# Shaping a minibinder for ribosomal protein uL18

The target is bacterial uL18, a protein of the large ribosomal subunit. Its binding site spans an exposed beta sheet, the adjoining loops and an N-terminal helix rich in lysine and arginine.

Target sequence: MNTKNLLNKKRISRKKRTRAKISGSSERPRLSIFRSTRFLYAQLIDDTRHKTLASATTRSLNVEEKKKKKTEQAKILGVVIAKKAVELGIKKIIIDRGSYRYHGRVKALTEGVRSEGLSI

The starting binder is a helical protein of 83 residues: SEEERRIEEEIEELIEELFELLRERGLEDSEDAREAIENNLARARGRSLETVRQVLIEIIEGLQRGEDPDDTFFRIHQKYINQ

All structures and binding outcomes here are computer predictions, not measurements. Each variant makes replacements in the parent, meaning the best binder so far, and is compared with it.

## The helices facing the sheet and its loops

Q: What does E38I+D71P+I81L do to the starting design?

A: It is predicted to bind far more weakly. In the parent, binder E38 and D71 form salt bridges with target R11 and R59 respectively, while binder I81 rests on target S32 and I45. The variant has no reliable placement. Losing both charges and putting proline in helix 4 are plausible causes.

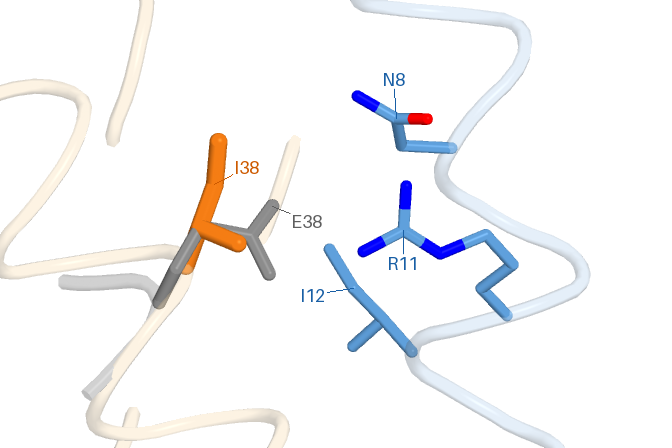
E38I overlaid on the parent's pose, with the old side chain gray, the new one orange, and target N8, R11 and I12 blue. The close-ups each come from a single predicted structure, whose polar contacts are dashed; the text goes by what most predictions agree on, which may be fewer bonds.

Q: How does I15K+H77M fare?

A: Predicted binding is about the same, and the parent stays. Binder K15 gives up isoleucine's contact with target I12. Binder M77 still touches target F34 but lacks histidine's hydrogen bond to target S32. The binder shifts, and new helix 2 contacts with target R35 may compensate.

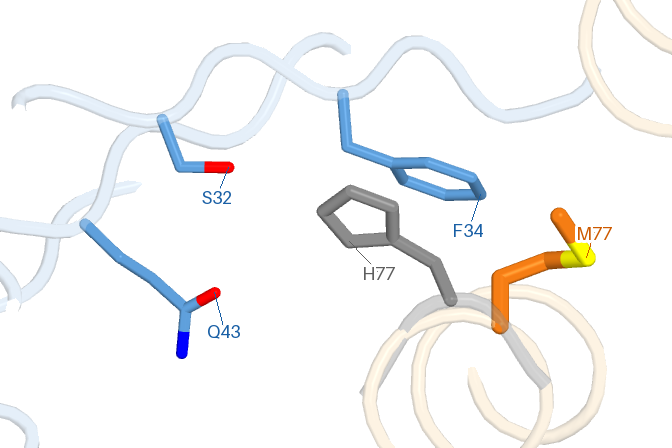
H77M beside target S32, F34 and Q43.

Q: What follows from E35P+D70E?

A: Much weaker binding is predicted, with no dependable pose. The parent's E35 pairs with target R35, and its D70 hydrogen-bonds to the target loop at S36, T37 and R38. Glutamate keeps the charge but may be too long for that network, while proline may distort helix 2.

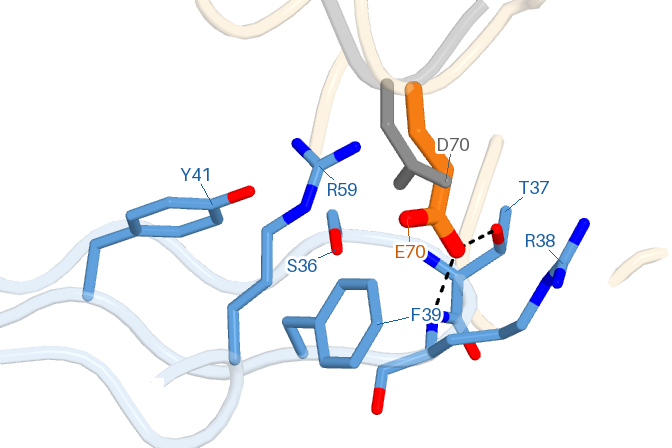
D70E at target S36, T37, R38 and F39.

Q: And E16W+L49N+F74V?

A: This variant is predicted to bind far more weakly. Binder E16 and L49 have no lasting target contact in the parent, whereas its F74 lies against target F34, Y41 and Q43. Valine may be too small to cover that patch, though the variant's placement is too uncertain to tell.

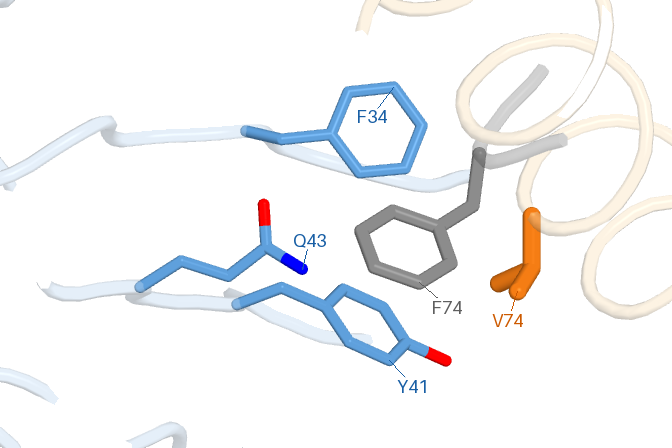
F74V with target F34, Y41 and Q43.

Q: What is the effect of D70Y+Q83S?

A: Predicted binding weakens sharply, and no clear pose emerges. The parent's terminal Q83 has no steady partner, so suspicion falls on its D70. Tyrosine is bulkier and cannot supply the salt bridge to target R38.

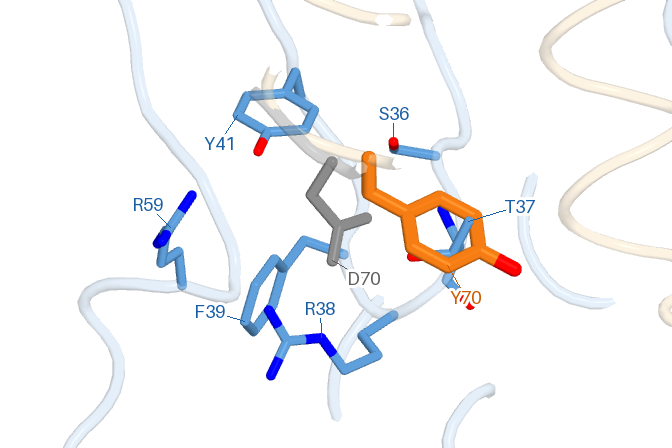
D70Y overlaid on the parent's pose near target S36, T37 and R38.

## The sheet and the binder's tail

Q: How does A33N+N40Q+N82F compare?

A: It is predicted to bind far more tightly and becomes the parent. Binder N82 only grazes the sheet, but F82 settles against target I45, H50 and K51. Binder Q40, longer than asparagine, now lies on target F34, while binder position 33 still just brushes target T37.

Elsewhere, binder D32, N39 and R43 gain hydrogen bonds to target R35, S99 and I33 respectively, and some contacts with target M1 disappear. Covering more nonpolar surface probably helps, although no replacement can take the credit alone.

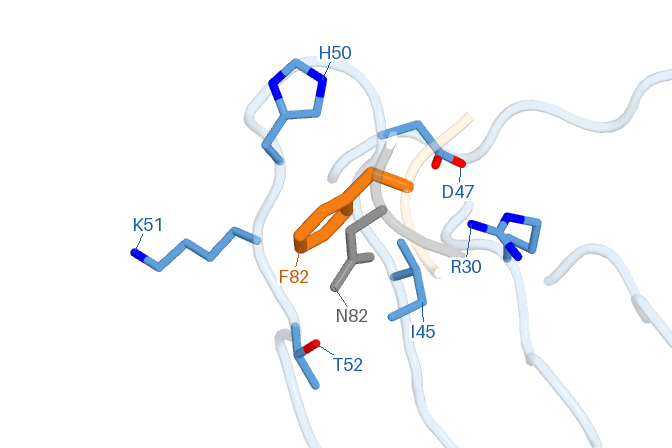
N82F among target I45, H50, K51 and T52.

Q: What does D71E+H77F do to this parent?

A: The pair is predicted to bind much more weakly. The parent's D71 pairs with target R59, and its H77 touches target F34. Both replacements are larger and might crowd helix 4 against the target, but without a trustworthy pose the cause stays open.

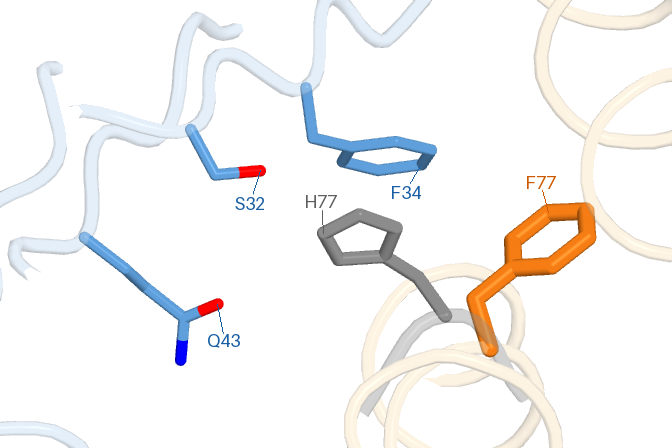
H77F near target S32, F34 and Q43.

Q: What about E38Q+D71T?

A: Far weaker binding is expected, and the binder cannot be placed reliably. Both replacements are polar but neutral, removing the charges that pair with target R11 and R59. Polarity alone seems insufficient at one or both positions.

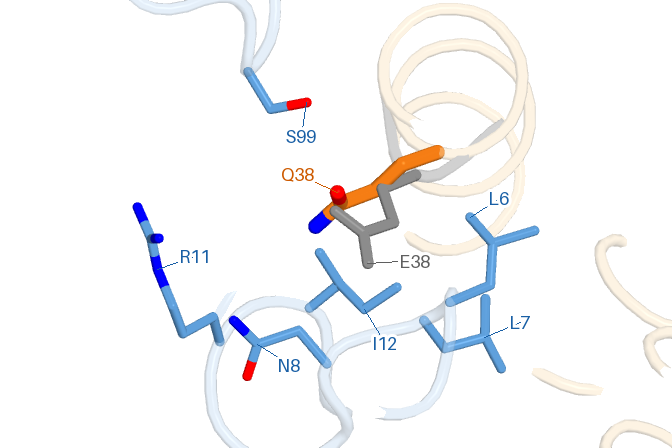
E38Q beside target L7, R11 and I12.

Q: How does D29N+F74M+F82N turn out?

A: It is predicted to bind far more weakly, with no settled pose. The parent's D29 has no regular partner, but its F74 and F82 both cover the sheet. Flexible methionine and small, polar asparagine may be poor substitutes for those rings.

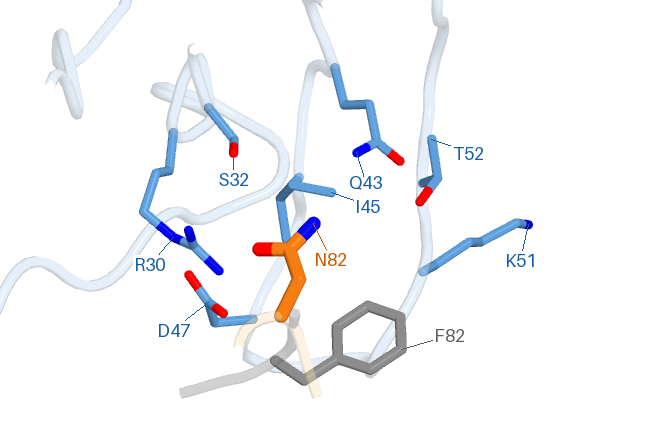
F82N overlaid on the parent's pose near target I45, K51 and T52.

Q: What happens with D70Y+F82Y?

A: Computed binding falls steeply, leaving the pose uncertain. Binder position 82 keeps its ring and adds a hydroxyl, while position 70 loses the carboxylate that holds target S36, T37 and R38. Because D70Y also appears in an earlier loss, this says little about F82Y.

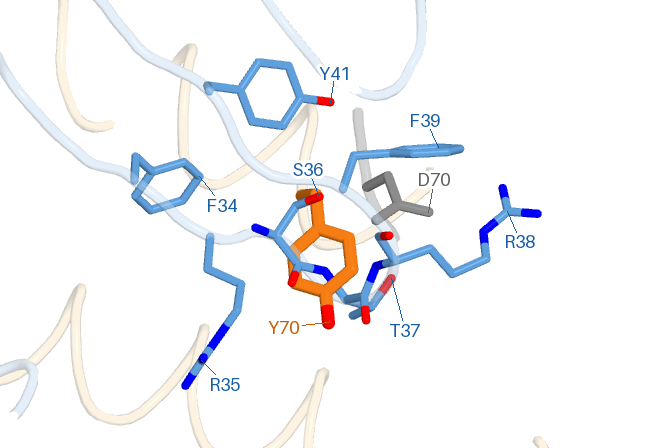
D70Y overlaid on the parent's pose beside target S36, T37, R38 and F39.

Q: Where does Q40E+F74A+F82N land?

A: It is modelled to bind much more weakly and finds no convincing pose. The variant puts a charge where binder Q40 meets target F34 and removes two rings from the sheet. Lost nonpolar packing is a likely explanation.

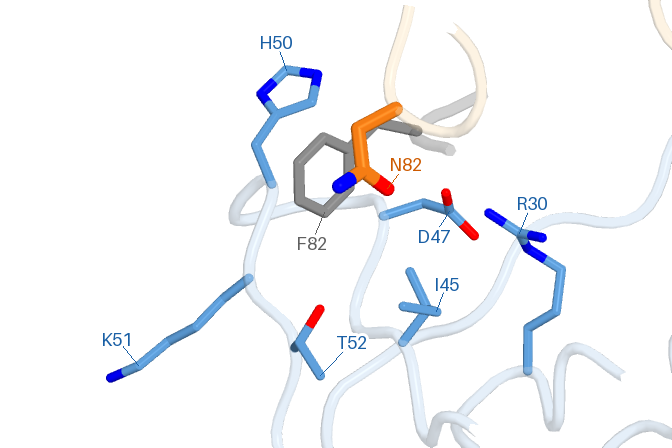
F82N overlaid on the parent's pose by target I45, H50 and K51.

Q: And D32L+F82I?

A: Predicted binding is far weaker, and the placement is unreliable. Leucine cannot keep binder D32's salt bridge to target R105. Isoleucine remains hydrophobic but may fit target I45, H50 and K51 less well than a flat ring.

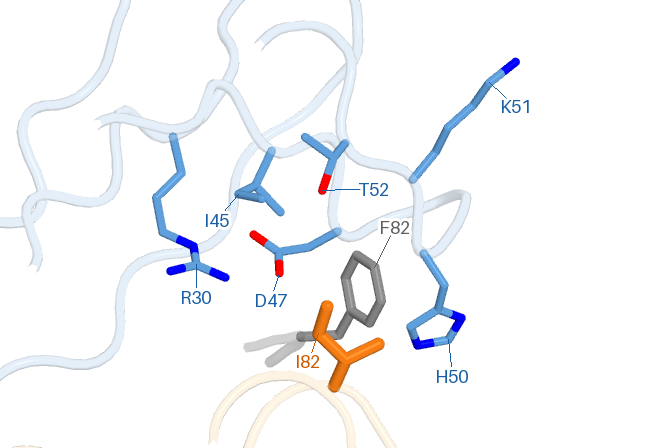
F82I overlaid on the parent's pose by target I45, H50 and K51.

## The basic helix and the neighbouring sheet

Q: What comes of A42E+G46N?

A: This variant is predicted to bind more tightly, and both replacements carry forward. Binder A42 scarcely reaches target S99, whereas E42 forms salt bridges with target R11, K15 and R19. Binder position 46 stays marginal, skimming target R19 instead of K21. The acid facing this positive cluster is the likelier contributor, though it is not tested alone.

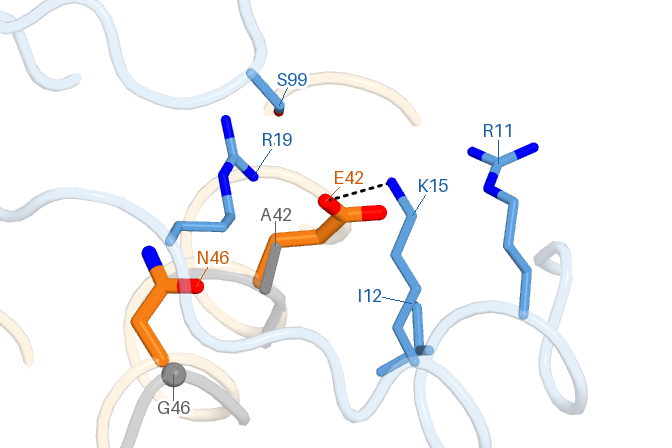
A42E+G46N with target R11, K15 and R19.

Q: How does Q40E+Q78N+F82N compare with the new parent?

A: It is predicted to bind far more weakly. Binder E40 still touches target F34, and binder N78 keeps the hydrogen bond to target Q43. Binder N82 hydrogen-bonds to target R30, S32 and Q43 but no longer covers target H50 and K51. Those polar bonds may not repay the lost packing.

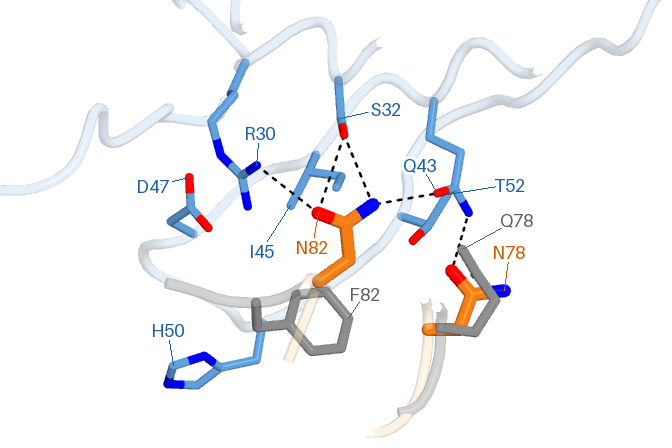
F82N+Q78N near target R30, S32, Q43 and I45.

Q: What if the combination is Q40E+E58D+F82N?

A: Much weaker binding is again predicted. Binder position 58 makes no steady contact before or after, and binder N82 trades packing against target H50 and K51 for hydrogen bonds. The shared Q40E+F82N pair is probably responsible, but its members cannot be separated.

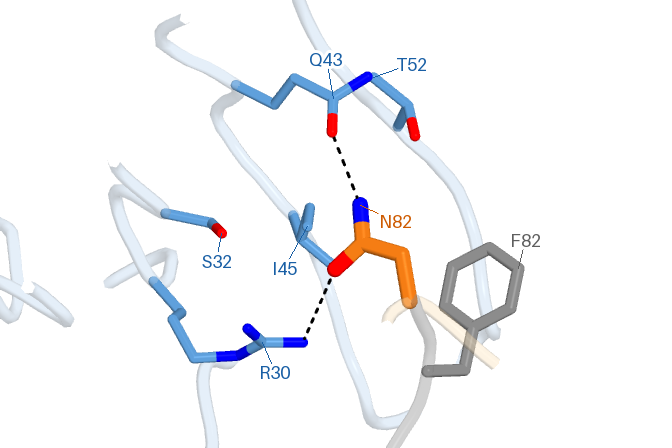
F82N, with the parent overlaid on the new pose, near target R30, Q43 and I45.

Q: What does F19L+E38M+N46D do?

A: It is expected to bind far more weakly. Binder M38 keeps contact with target I12 but loses the salt bridge to target R11, while binder position 19 remains without a partner. Binder D46 gains a salt bridge to target R17, yet the pose shifts and binder D32 releases target R35 and R105. The new pairing apparently cannot offset these losses.

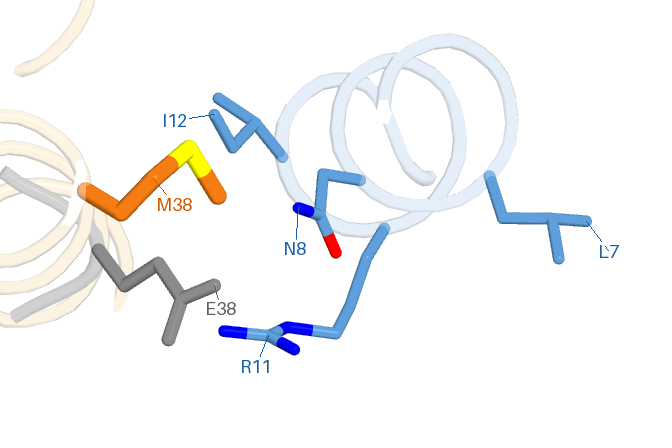
E38M beside target L7, R11 and I12.

Q: How does E8L+H77W+Q83N fare?

A: Predicted binding is much weaker. Binder position 8 still touches target S13, and position 83 keeps its backbone hydrogen bond to target D47. Where histidine touches only target F34, binder W77 also reaches target S32, I33, Y41 and Q43. However, helix 2 loses contacts with target F34 and R35, so the large ring may be displacing its neighbours.

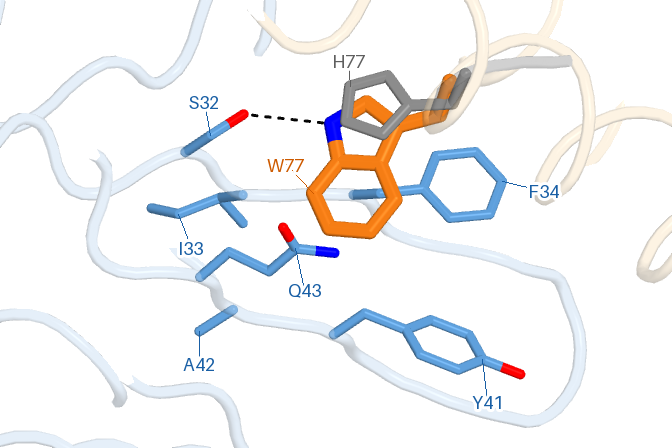
H77W against target S32, F34, Y41 and Q43.

Q: What results from E42A+F74A+F82A?

A: The variant is predicted to bind far more weakly, without a credible pose. Alanines remove the acid facing target R11, K15 and R19, along with the rings on target F34 and I45. These side chains appear important as a group.

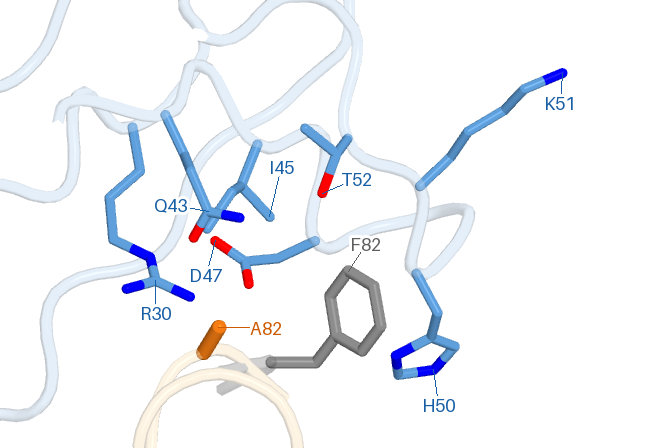
F82A near target I45, H50 and K51.

## The interface as a whole

The best design carries A33N+N40Q+A42E+G46N+N82F and is predicted to bind far more tightly than the start.

Its sequence: SEEERRIEEEIEELIEELFELLRERGLEDSEDNREAIENQLERARNRSLETVRQVLIEIIEGLQRGEDPDDTFFRIHQKYIFQ

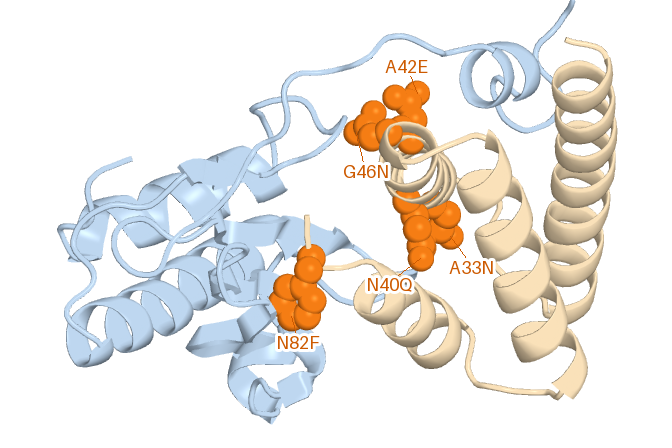
The final complex, with the target pale blue, the binder pale orange and side chains that differ from the start as orange spheres.

The predictions favor acidic side chains around a well-packed sheet, although each position's role is inferred from combined replacements. Binder E38 and E42 meet the basic helix, while binder D32, E35 and D71 pair with target R105, R35 and R59 respectively. A short aspartate at binder position 70 suits the target loop from S36 to R38.

On the sheet, they favor phenylalanine at binder positions 74 and 82, neutral glutamine at 40, and a moderately sized residue such as histidine at 77. They argue against neutralizing the interface acids, shrinking those phenylalanines, enlarging the ring at 77 or putting proline in the contacting helices.